Side-chain changes in a minibinder against a Paenibacillus helix-turn-helix transcriptional regulator

Target sequence, possibly a single domain of the regulator: MNLDTSKFEIDCVESISEVLHFLSGKWTFLVITELLKGPQRFNQLRRNLGNLNTKGLTDTLRNLEEHQMIKRTVFPTVPVTVEYSITEKGLAFSEVFQKINHWKHEWDSPHSTPITPRNEQTQRTEPQ

Starting binder sequence, 70 residues: PSLLEEIDALLDYLENMRGNTEAELAEIEAAEPDSEGGARIKRAQIAWLRAIIELINILISFLRRRRAAQ

In silico complex, binder last:
Amino acid sequence: MNLDTSKFEIDCVESISEVLHFLSGKWTFLVITELLKGPQRFNQLRRNLGNLNTKGLTDTLRNLEEHQMIKRTVFPTVPVTVEYSITEKGLAFSEVFQKINHWKHEWDSPHSTPITPRNEQTQRTEPQ
Amino acid sequence: PSLLEEIDALLDYLENMRGNTEAELAEIEAAEPDSEGGARIKRAQIAWLRAIIELINILISFLRRRRAAQ
Repeated sequence: MNLDTSKFEIDCVESISEVLHFLSGKWTFLVITELLKGPQRFNQLRRNLGNLNTKGLTDTLRNLEEHQMIKRTVFPTVPVTVEYSITEKGLAFSEVFQKINHWKHEWDSPHSTPITPRNEQTQRTEPQ
Repeated sequence: PSLLEEIDALLDYLENMRGNTEAELAEIEAAEPDSEGGARIKRAQIAWLRAIIELINILISFLRRRRAAQ
């Protein structure tokens, strides 16, 4: 067995493990996906995430900020406005998810999926 | 550190992460949502944490196989 290959594989597992660590929080994925929609204040995030408690959201935001996935911006309004937003690093990471999703769609979808979404009910108002 | 030492450190790290994630999953599974929005959030959290645990298990299995080959 090639020793360089074994070390490369172990280094890859280490890198993946570090990513899994900051992704392993129960709110992490949901917070990232909400902030991809645009900057939000703390209470906006709480509302959009249902009954999320303050400690849970605070811990999640701190973790994401520590990993530079998001940033906290303070605006000089009255009262002071604090917003959370995705960083360039966080946005680049969202592209990893998109590539995973694309790969799965390309290889695991041999048939077309039924796509009759009901959120556009108005599509049936014309040719009745 | 030797390759074997690195493998053992990663196993310890991943096994600890799995335990913490499993405990968090158990808490969510026991929670009773009080709205349809809460129920949707609970389902998304469960799916996410289960995916994380599955990946951790795959990595642990890979590392154990590599450890045995050393």

The site was largely helical. Binder helix 1 ran along target Ile10, Glu14, Ser17 and His21 toward a loop bearing Lys26 and Trp27. Binder helix 2 met the same loop and covered a hydrophobic stretch that included target Val13, Ile16, Leu20, Leu23, Phe29 and Phe97. All structures and effects on binding were computed, and none was tested by experiment. Each mutant was made from and compared with the baseline, the best design up to that point.

1. Given the change of binder leucine 49 to proline, the model expected greatly diminished binding. Leu49, in helix 2, had rested against target Lys26, whereas the mutant could not be placed reliably on the target. Proline lacks the backbone amide hydrogen that a helix needs, so it probably distorted helix 2.

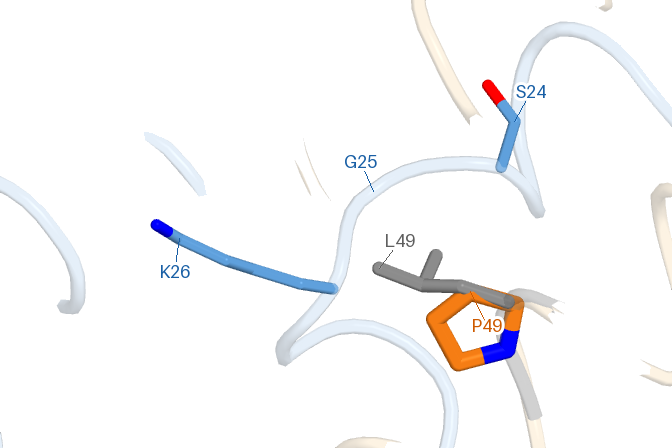
Binder leucine 49 to proline, with the old side chain in gray, the new one in orange, and target Ser24, Gly25 and Lys26 in blue. These views use one predicted model apiece and draw its polar contacts as dashes; some don't hold up in repeat predictions, and the text doesn't count them.

2. According to the model, changing binder glutamate 27 to aspartate likely had little effect on binding. Glu27, in helix 1, had only grazed target Lys26, and the shorter acid made no lasting contact. So marginal an interaction apparently contributed little.

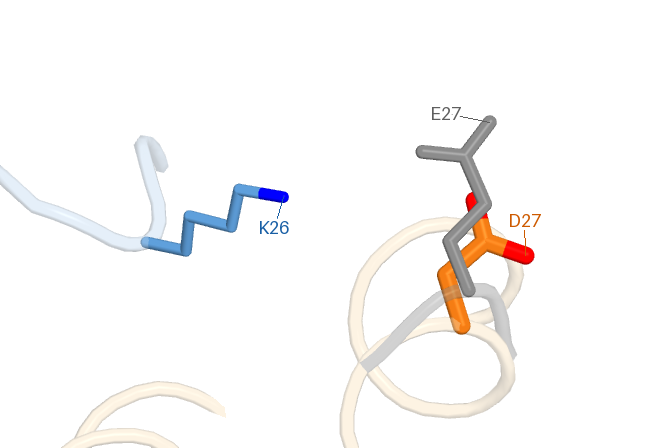
Binder glutamate 27 to aspartate, with target Lys26.

3. Changing binder glutamate 6 to arginine seemed to enhance predicted affinity. Glu6, in helix 1, had formed a salt bridge with target Lys7 but lay close to the like charge of Asp11. Arg6 bridged to both target Asp11 and Glu14 and lay against Ile10. Replacing an acid beside this acidic patch with a complementary group plausibly explained the gain, and the mutant became the baseline.

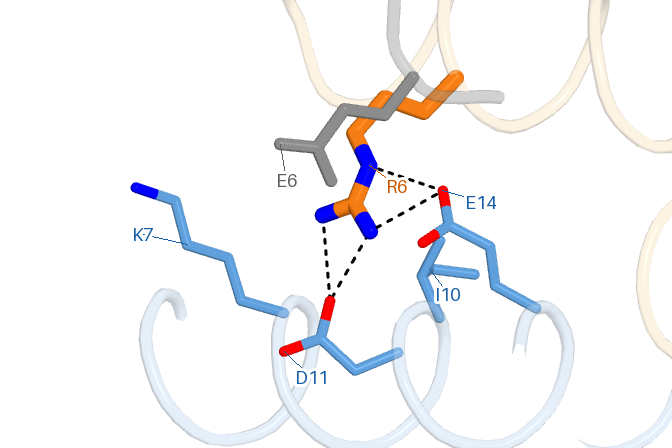
Binder glutamate 6 to arginine, with target Lys7, Ile10, Asp11 and Glu14.

4. Predicted affinity for the mutant combining binder tyrosine 13 to serine and leucine 63 to phenylalanine fell sharply. Tyr13, in helix 1, had covered target Ser17 and His21, while serine scarcely reached Ser17. In helix 2, Phe63 kept the contact with target Val13 and added Ile10. Binder Leu14 also lost its packing against target Ser17, as did binder Ile52 against target Leu23 and Ser24. Either the missing tyrosine ring or the added bulk at position 63 could have been responsible.

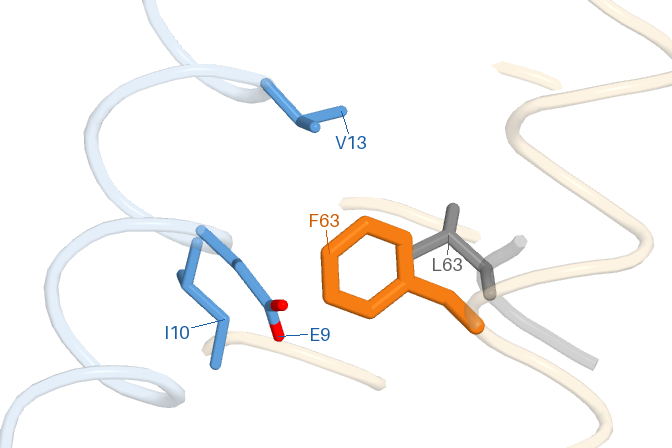
Binder leucine 63 to phenylalanine, with target Glu9, Ile10 and Val13.

5. With binder isoleucine 7 changed to asparagine, the model expected essentially unaltered binding. Both side chains lay against target Ile10 from helix 1, and new contacts joined binder Leu3 to target Lys7 and binder Arg66 to target Ile10. The position appeared to tolerate a polar residue, but the change was not kept.

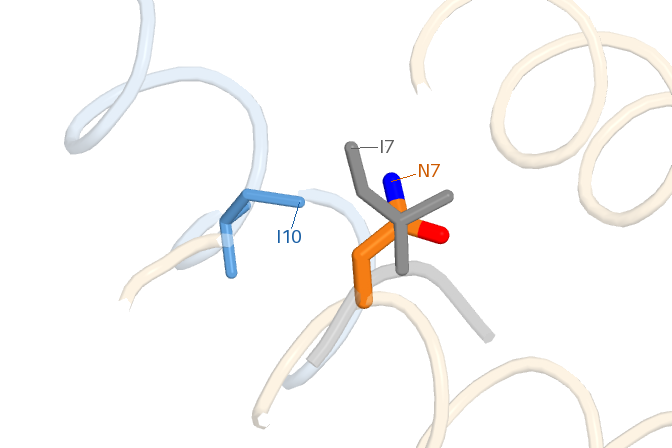
Binder isoleucine 7 to asparagine, with target Ile10.

6. The model indicated that changing binder isoleucine 41 to valine likely made little difference to binding. The smaller helix 2 residue retained target Leu49 but no longer reached Trp27. Binder Ile28 shifted onto target Trp27, and target Lys26 lost packing but gained a salt bridge with binder Glu24. These rearrangements may have offset one another.

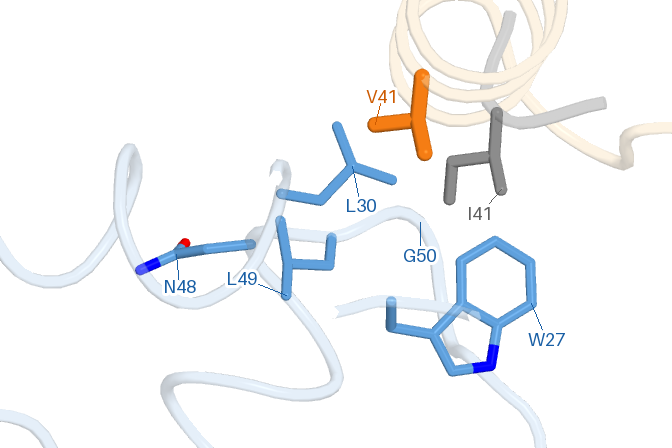
Binder isoleucine 41 to valine, with target Trp27, Leu30 and Leu49.

7. Changing binder glutamate 32 to aspartate appeared to leave computed affinity intact. This loop position had no persistent contact with the target in either form, and its charge was conserved.

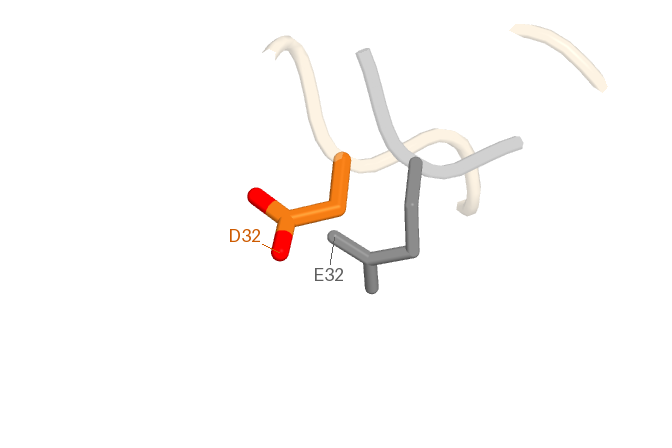
Binder glutamate 32 to aspartate, with no target residue near enough to be drawn.

8. Predicted affinity for the mutant carrying binder glutamine 45 to valine and leucine 59 to lysine dropped steeply. Both positions lay in helix 2. Gln45 had hydrogen-bonded to the backbone of target Lys26; valine touched target Lys26, Trp27 and Leu30 but could not supply that bond. Leu59 had contacted target Ile16, and lysine brought a charge against the nonpolar Val13 and Ile16. The lost bond and the poorly accommodated charge were both plausible costs, but they were not separated.

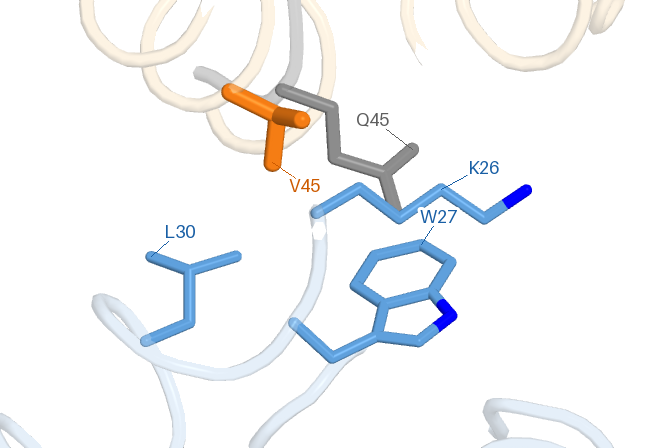
Binder glutamine 45 to valine, with target Lys26, Trp27 and Leu30.

9. Given the change of binder alanine 44 to glutamate, the model expected improved binding. In helix 2, Ala44 had brushed target Leu30, and Glu44 made only glancing contact with target Phe29 and Leu30, which did not explain the gain. The effect may have been indirect: binder Trp48 gained target Ile100, binder Ile28 moved from target Lys26 to Trp27, and binder Ile41 moved from target Trp27 to Leu30. Glu44 joined Arg6 in the baseline.

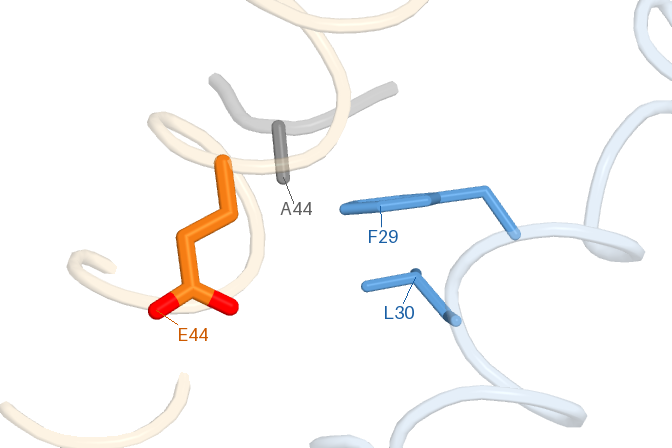
Binder alanine 44 to glutamate, with target Phe29 and Leu30.

10. By the model's account, changing binder glutamate 44 to tryptophan likely weakened binding severely. The indole packed against target Phe29, which glutamate had only skimmed, but binder Trp48 lost target Ile100 and binder Ile28 returned from target Trp27 to Lys26. The bulky ring may have unsettled the neighboring packing. Glu44 was retained.

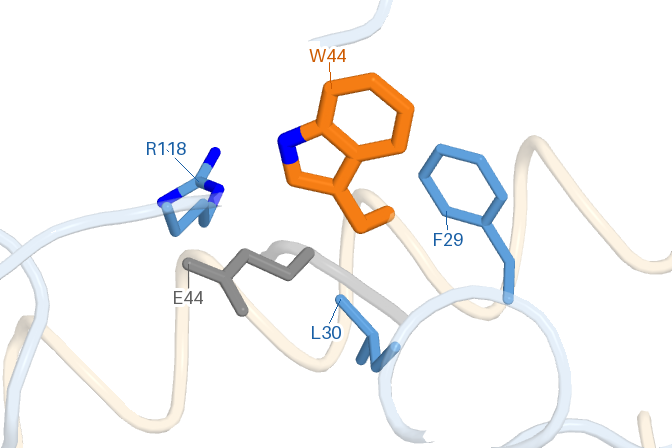
Binder glutamate 44 to tryptophan, with target Phe29, Leu30 and Arg118.

11. Changing binder arginine 6 to histidine together with glutamate 24 to glutamine seemed to preserve modeled affinity. His6 stayed against target Ile10 and replaced the salt bridges with a hydrogen bond to target Glu14, while the like-charge approach to target Lys7 disappeared. Farther along helix 1, Gln24 kept its contact with target Lys26 and added hydrogen bonds to the backbone of target Ser24 and Lys26. Gains and losses may have balanced, and neither change was carried forward.

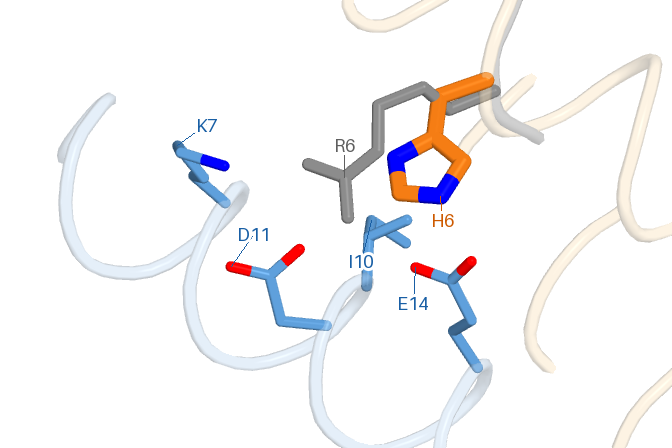
Binder arginine 6 to histidine, with target Lys7, Ile10, Asp11 and Glu14.

12. Predicted affinity for the mutant with binder glutamine 45 to aspartate and tryptophan 48 to glutamine went down. Asp45 contacted target Phe29 and Leu30 but lacked the bond to the Lys26 backbone. Trp48, in helix 2, had sat among target Leu23, Phe29, Phe97 and Ile100 and bonded to the Leu23 backbone. Gln48 retained only the phenylalanines and bonded to the backbone of target Phe97 instead. Reduced hydrophobic coverage and loss of the original bonds could each have contributed.

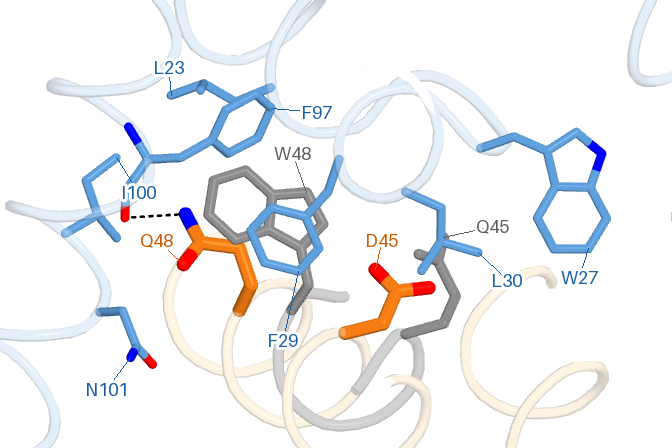
Binder glutamine 45 to aspartate and tryptophan 48 to glutamine, with target Leu23, Trp27, Phe29, Leu30, Phe97 and Ile100.

13. With binder tryptophan 48 changed to phenylalanine, the model expected diminished binding. Phe48 still met target Leu23, Phe29 and Phe97 but lost Ile100 and the hydrogen bond to the Leu23 backbone. This single change suggested that an aromatic ring alone could not replace the reach and NH donor of the indole.

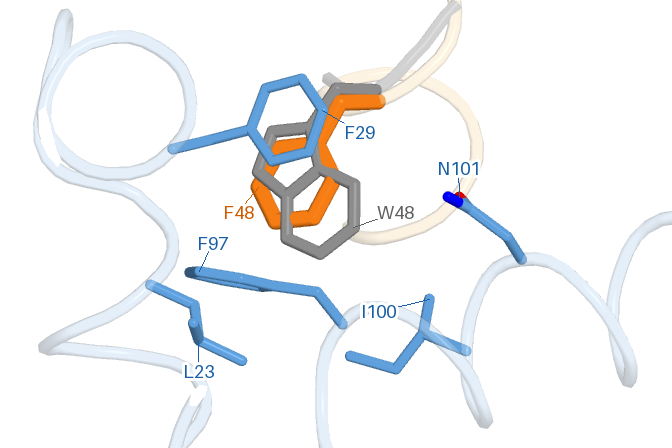
Binder tryptophan 48 to phenylalanine, with target Leu23, Phe29, Phe97 and Ile100.

14. The model suggested that changing binder glutamate 24 to tryptophan likely had no appreciable effect on binding. Glu24 had rested on target Lys26. Tryptophan kept that contact, bonded to the same residue's backbone and reached target Trp27, yet the added contacts brought no predicted benefit.

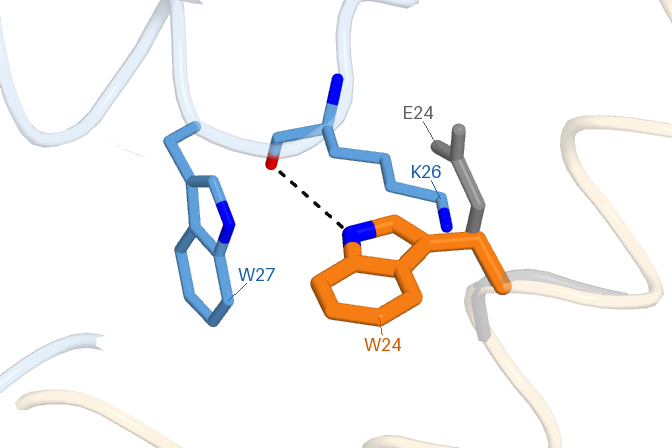
Binder glutamate 24 to tryptophan, with target Lys26 and Trp27 and the old binder superimposed on the new pose.

15. Changing binder glutamate 24 to aspartate along with glycine 37 to valine appeared to enhance computed affinity. Asp24 lay against target Lys26 as glutamate had. In helix 2, Gly37 had made no stable contact, and valine lightly touched target Arg47, Asn48 and Gly50. Binder Ile28 regained target Lys26, while binder Glu54 lost a salt bridge with target Lys104. The contacts offered no clear explanation, and neither change could be credited alone. Both entered the baseline.

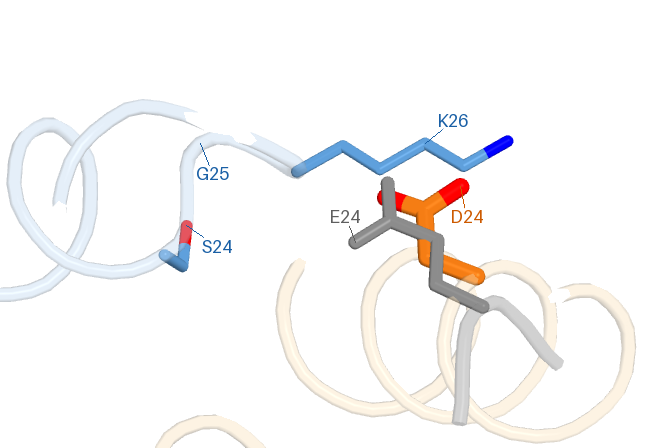
Binder glutamate 24 to aspartate, with target Ser24, Gly25 and Lys26.

16. Predicted affinity for the binder leucine 14 to asparagine mutant stayed about the same. In helix 1, a faint contact with target Ser17 became a hydrogen bond. Binder Leu59 also reached that serine, while binder Leu10 lost target Val13. The new bond may have done little more than replace bonds to water, and Leu14 was kept.

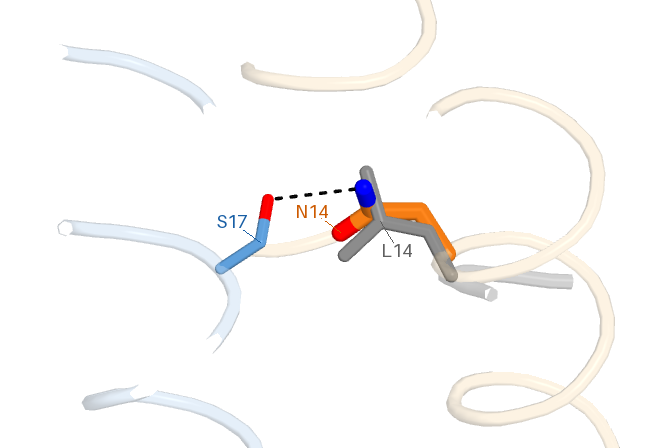
Binder leucine 14 to asparagine, with target Ser17.

17. Given the change of binder valine 37 to glutamate, the model expected binding to be largely unaltered. Valine had skimmed target Arg47, Asn48 and Gly50, and glutamate grazed only Asn48. A hydrophobic side chain therefore seemed unnecessary at this edge of the site, and the baseline stood.

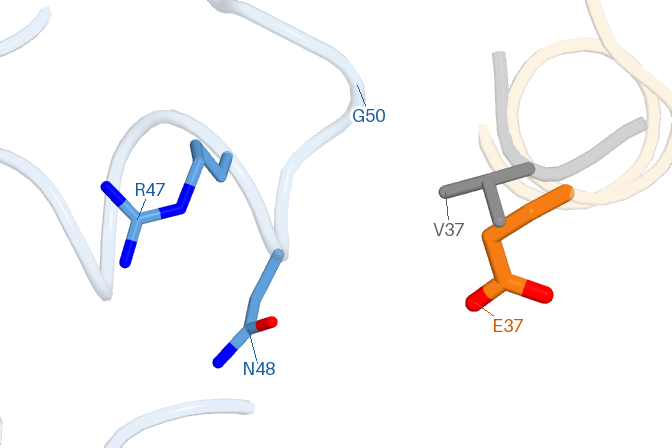
Binder valine 37 to glutamate, with target Arg47, Asn48 and Gly50.

The best design was mutant 15, which carried glutamate 6 to arginine, glutamate 24 to aspartate, glycine 37 to valine and alanine 44 to glutamate. Its predicted binding was far better than that of the starting design, and its interface was modeled with confidence.

Final binder sequence: PSLLERIDALLDYLENMRGNTEADLAEIEAAEPDSEVGARIKREQIAWLRAIIELINILISFLRRRRAAQ

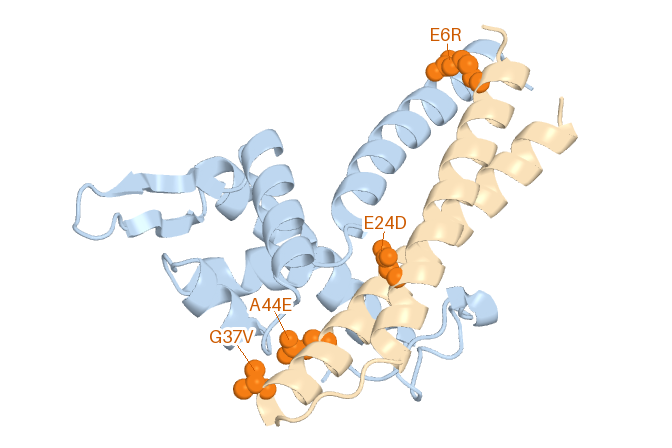
The final complex, with the target in pale blue, the binder in pale orange and the side chains that differ from the start as orange spheres.

Overall, the predictions favored an intact helix 2 with tryptophan at binder position 48, set among target Leu23, Phe29, Phe97 and Ile100 and bonded to the Leu23 backbone. Binder Ile52, Leu55, Leu59, Phe62 and Leu63 continued the hydrophobic face, Gln45 bonded to the backbone of target Lys26, and binder Tyr13 covered target Ser17 and His21. Support for keeping binder Tyr13, Gln45, Leu59 and Leu63 came only from paired changes, and positions 52, 55 and 62 were never varied.

Around this core, the predictions favored arginine at binder position 6 facing target Asp11 and Glu14, with histidine comparable when accompanied by Gln24. They also favored glutamate at position 44 and the pairing of Asp24 with valine or glutamate at 37. Binder positions 7, 14, 27, 32 and 41 tolerated the changes tried. The predictions argued against proline within helix 2, an acid at position 6, tryptophan at 44 and a smaller residue at 48, and more tentatively against a charge at 59 or loss of the side-chain hydrogen-bond donor at 45.